# Side-chain swaps in a minibinder against an MpsC domain protein

The target was a Planctomycetia protein containing an MpsC domain, named for the Na+-translocating membrane potential-generating system. Its binding site was mostly helical, with a few loop residues, and mixed nonpolar side chains with charged ones.

Target sequence: MSKADLNVAEQLAAVIEKYQLERTGHAPTSVSVILGEDTLVVTLRDALTKAERTLAQTREGAARVQEFHRKLFASSEDQLSAEILRITGRKVQESAAEIQPDTGTVVHAFTTGAMVQMFMLTKEEPPPLSDETKSELVIDKGKDGGMGQGHDEGGSG

Starting minibinder, 82 residues: MSEERKKLKKEVAKIVKKLKKMKGKSEEEALDILDELLDKYGPGLFSFFNELFEAFASAVGLSPDNQSFDMKMYDRFAKAFQ

All structures and binding outcomes here were computed, and none was measured. Each candidate was built on the best design so far, called the reference, and compared with it.

## Y74F and D75E

On binder helix 4, Y74 hydrogen-bonded to target E52 and sat against E52, L55, R64, V65 and F68. Its neighbor D75 formed a salt bridge with target R64. The predicted verdict on swapping both was destabilizing for binding.

No reliable bound arrangement emerged, so the new contacts were unknown. Losing the hydroxyl or lengthening the acid could each have been responsible.

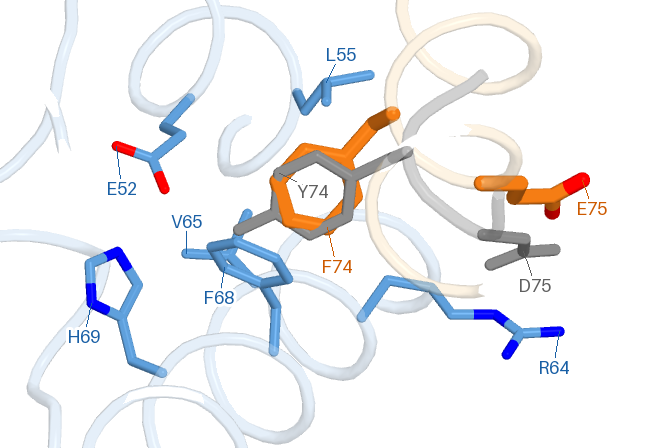
Y74F and D75E near target E52, R64 and F68, with old side chains in gray, new ones in orange and target residues in blue. Dashes in these pictures mark polar contacts in a single prediction; the text counts only contacts that most of the models share.

## Y74F and D75G

This candidate again removed the hydroxyl that bonded to target E52, while glycine replaced the acid paired with target R64. The double mutant was expected to bind less avidly than the reference.

Its placement was also uncertain. Glycine cannot form that salt bridge and tends to loosen helices, but its effect could not be separated from that of Y74F.

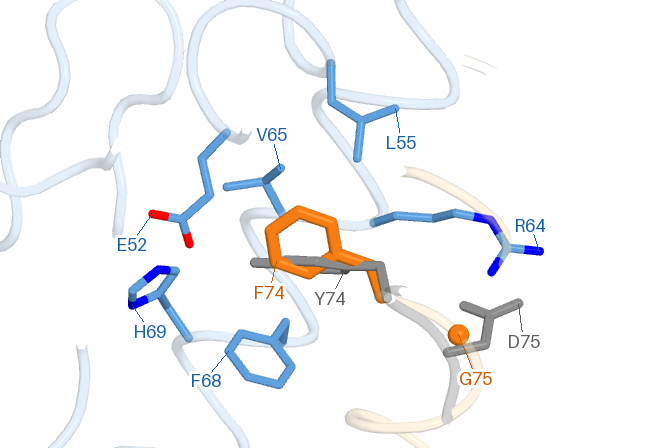
Y74F and D75G with target E52, L55, R64 and F68.

## S47A and F81I

Binder S47, on helix 3, rested against target R23, while F81, in the binder's terminal loop, lay on target F68 and L72. With both swaps, predicted binding improved, and this candidate became the reference.

A47 only grazed target residues E22 through G25. I81 kept the contacts with target F68 and L72 and added K71. The branched side chain may have fitted better, or alanine may have steadied helix 3, but neither swap was tested alone.

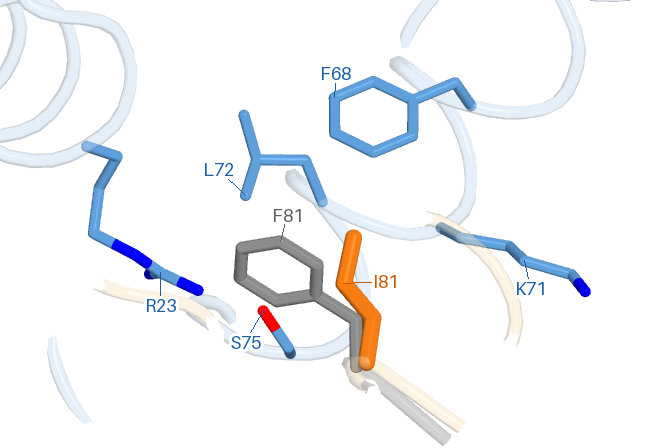
F81I among target F68, K71 and L72.

## D70I

D70, on binder helix 4, hardly reached target L55. D70I made modelled binding stronger and was carried forward.

Isoleucine settled against L55, probably giving that leucine a nonpolar partner in place of a charge that is costly to bury. The gain came despite losses elsewhere: hydrogen bonds from binder R5 to the target E22 backbone and from binder Q67 to target T58, and packing of binder F53 on target A51.

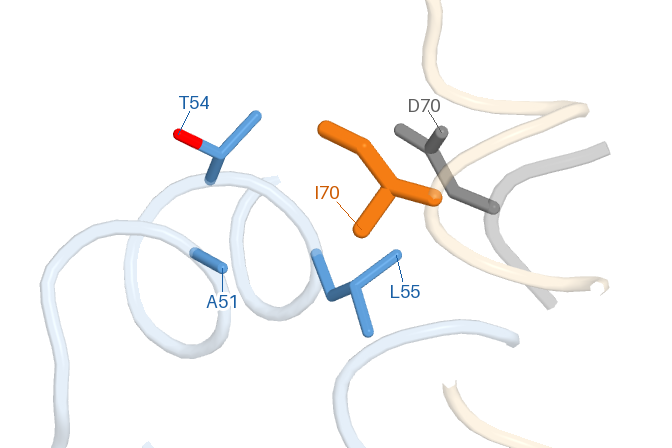
D70I beside target A51, T54 and L55.

## F77L

Binder F77, on helix 4, only brushed target F68. Introduced into the reference, F77L produced a predicted loss in binding.

Leucine made no lasting target contact, and binder I81 lost its contact with target K71. The larger ring may have supported nearby packing, although its faint direct contact explained little.

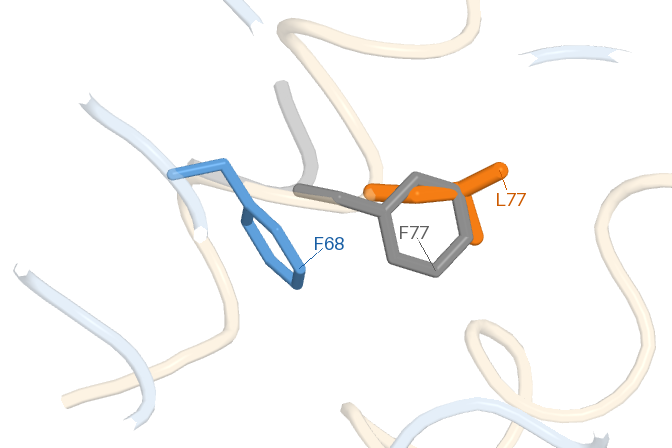
F77L next to target F68.

## F77L and Q82R

The same swap near target F68 was paired with one at the binder's last residue, Q82, which lightly touched target K71. The combined change was predicted to hurt binding.

L77 again found no stable partner, and R82 placed a positive charge near target K71. Repulsion was plausible but unproven, since F77L had been unfavorable alone.

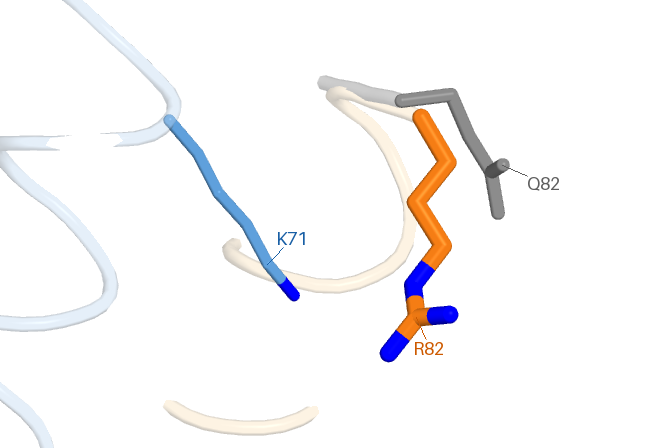
Q82R next to target K71.

## F46Q and A47Q

On binder helix 3, F46 nestled against target T24, E52 and F68, while A47 skimmed target E22 through G25. The computed verdict on placing glutamine at both was strongly destabilizing for binding.

Q46 made only glancing contact with target R23, T24, F68 and L72, and Q47 stayed as peripheral as alanine. Lost aromatic packing seemed a likely cause, though the pair did not isolate it.

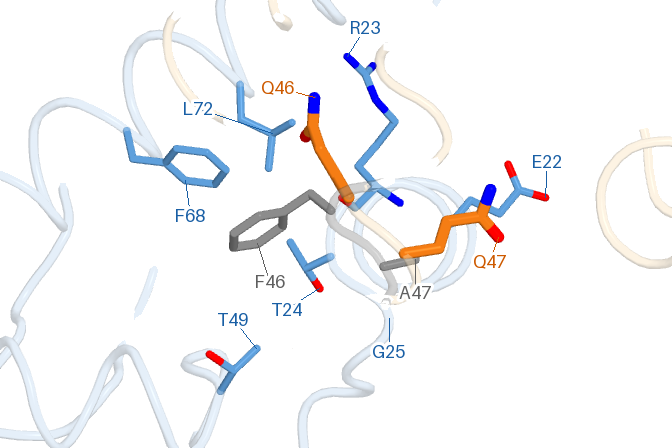
F46Q and A47Q with target E22 through G25, F68 and L72.

## I70V

Binder I70 leaned on target L55, and valine shortened it by one carbon. The I70V mutant was expected to bind less avidly than the reference.

Valine still met L55, but presumably covered less of its nonpolar surface.

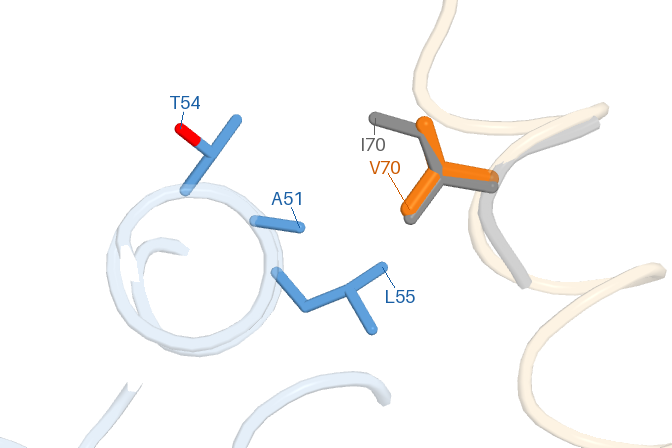
I70V beside target A51, T54 and L55.

## Y74R

Binder Y74 hydrogen-bonded to target E52 with its ring among target L55, R64, V65 and F68. With arginine there, predicted binding deteriorated sharply versus the reference.

The complex could not be modelled with confidence. Arginine might in principle have paired with E52, but a flexible, charged chain was probably a poor substitute for a ring in largely nonpolar surroundings.

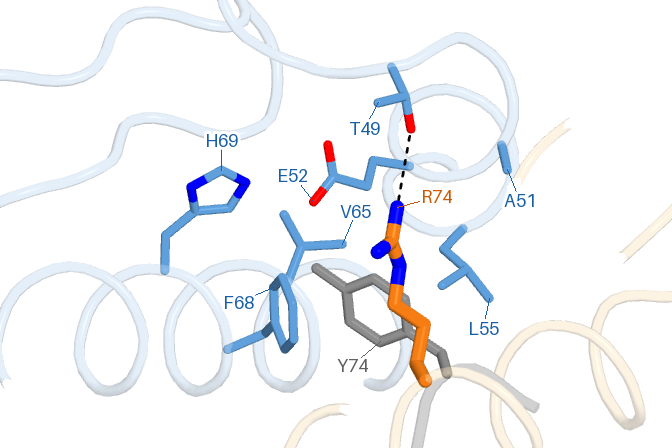
Y74R among target E52, L55, V65 and F68.

## I70A

This swap cut binder I70, the partner of target L55, back to a methyl group. I70A made computed binding weaker.

Alanine scarcely reached L55. Binder R5 regained its bond to the target E22 backbone and binder M71 picked up target G61, but these did not compensate. Together with aspartate and valine, alanine suggested that position 70 needed nonpolar bulk.

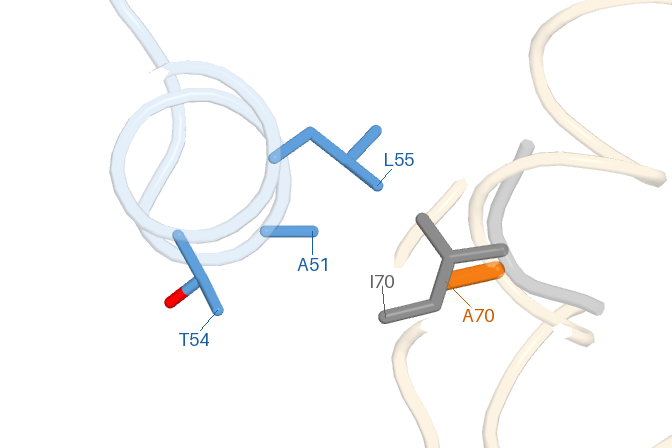
I70A beside target A51, T54 and L55.

## N50D

Binder N50, on helix 3, hydrogen-bonded to the backbone of target A51. Introduced into the reference, N50D produced a predicted gain in binding and was kept.

Aspartate bonded to the backbone of both target K50 and A51 and rested against K50, while binder Q67 gained a bond to the target L55 backbone. K50 and A51 began a target helix. Exposed backbone NH groups at such a spot suit a negative side chain, which probably explained the gain.

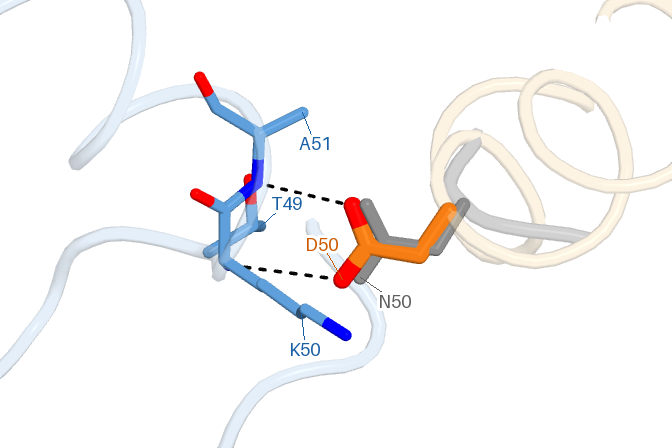
N50D with target T49, K50 and A51.

## Y74F

Here binder Y74 lost the hydroxyl that bonded to target E52, with no accompanying swap. The Y74F change was predicted to hurt binding.

Phenylalanine preserved the packing with target E52, L55, R64, V65 and F68 but lacked the hydrogen bond. This implied that the hydroxyl contributed something beyond the ring.

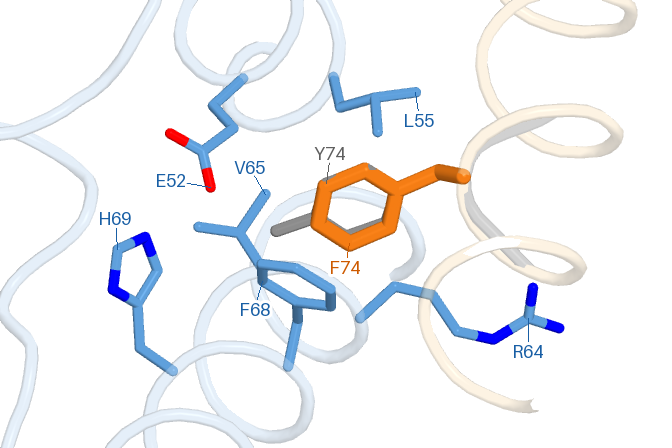
Y74F among target E52, L55, R64, V65 and F68.

## D50E and K79V

Binder D50 held the backbone of target K50 and A51, whereas K79, on binder helix 4, had no persistent target contact. The predicted verdict on this pair was neutral for binding, and the reference stayed.

Glutamate kept the backbone bonds and added a hydrogen bond to target T49, lying along T49 through A51. V79 remained unengaged, and binder F77 settled onto target F68. Either acid seemed acceptable at position 50, unless the swaps offset each other.

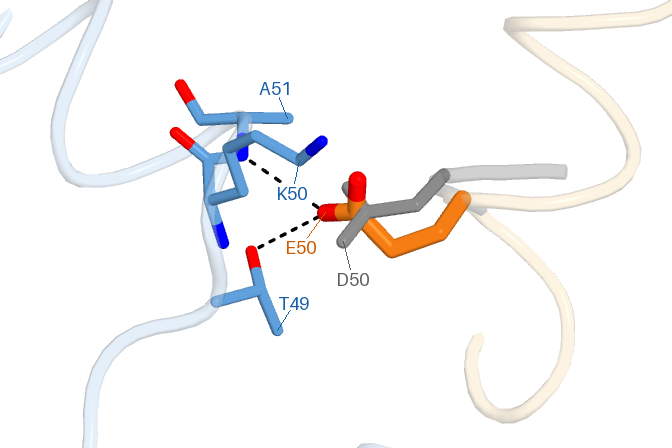
D50E with target T49, K50 and A51.

## I81E

In the binder's terminal loop, I81 lay against target F68, K71 and L72. The I81E mutant was expected to bind about as well as the reference and was not adopted.

Glutamate instead formed a salt bridge with target R23 and a hydrogen bond to target S75. These polar contacts apparently made up for the lost packing.

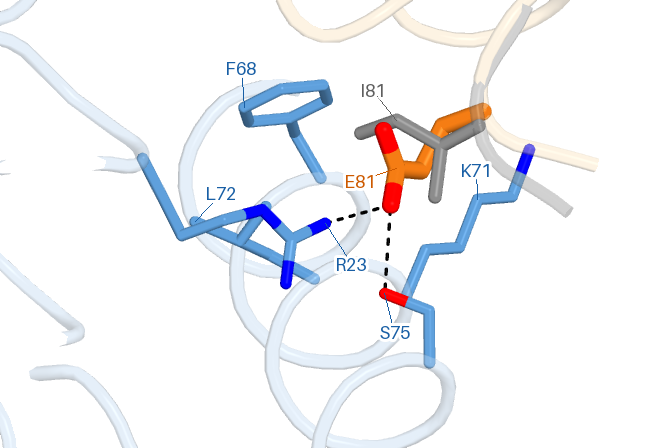
I81E with target R23, F68, K71, L72 and S75.

## Q67F

Q67, on binder helix 4, sat against target T54 and L55 and hydrogen-bonded to their backbone. Q67F made no appreciable difference to predicted binding, so glutamine remained.

Phenylalanine gave up those bonds and lay across target T54, L55 and T58, plausibly an even trade of hydrogen bonding for buried surface.

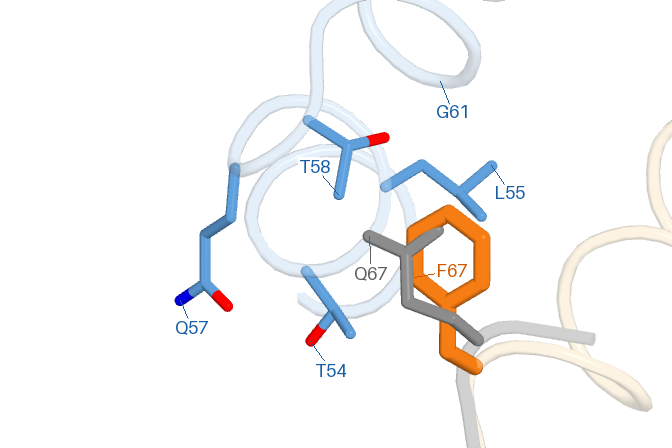
Q67F near target T54, L55 and T58.

## M71L

M71, also on binder helix 4, touched target L55, E60 and R64. The M71L change was computed to be neutral for binding and was not retained.

Leucine reached the same residues, suggesting that a nonpolar side chain of similar size was enough.

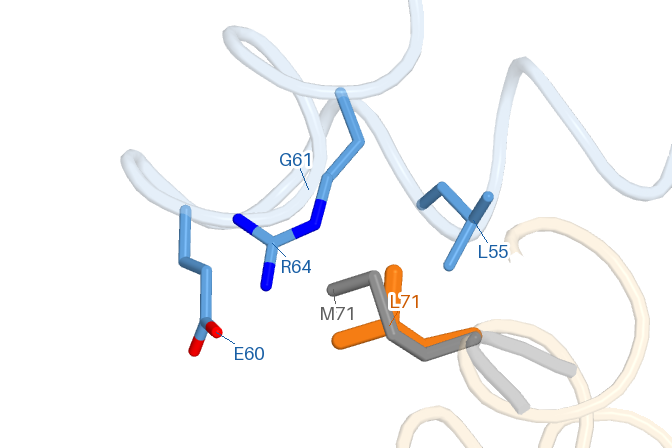
M71L among target L55, E60, G61 and R64.

## The design with S47A, N50D, D70I and F81I

The best design overall carried these four swaps. It was predicted to bind far better than the start, and its interface was modelled with confidence.

Final sequence: MSEERKKLKKEVAKIVKKLKKMKGKSEEEALDILDELLDKYGPGLFAFFDELFEAFASAVGLSPDNQSFIMKMYDRFAKAIQ

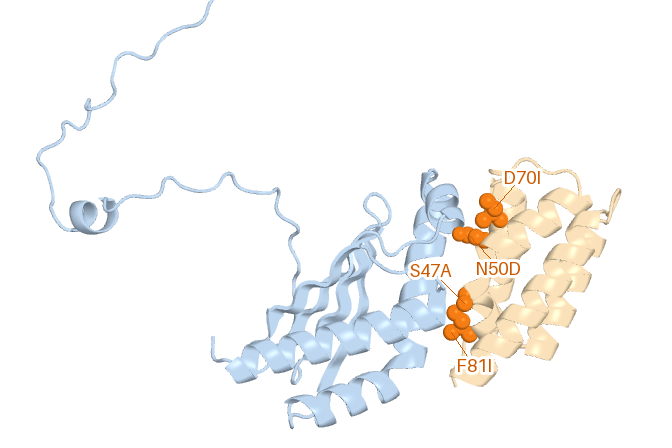
The whole final complex, with the target in pale blue, the binder in pale orange and side chains that differ from the start as orange spheres.

## What this target wants from a binder

The predictions favored an interface carried by binder helices 3 and 4, covering target L55 and F68. At binder position 74 they favored tyrosine, with its ring packed and its hydroxyl bonded to target E52. Position 70 did best with the nonpolar bulk of isoleucine, and position 50 with an acid facing the start of the target helix. They also favored keeping binder F77 and, on evidence from paired swaps only, the F46 ring and the D75 salt bridge to target R64.

Other binder positions offered a choice: glutamine or phenylalanine at 67, methionine or leucine at 71, and isoleucine or glutamate at 81. The predictions argued most strongly against arginine at 74 and paired glutamines at 46 and 47. They also disfavored removing the hydroxyl at 74, shrinking the side chain or using aspartate at 70, and placing leucine at 77.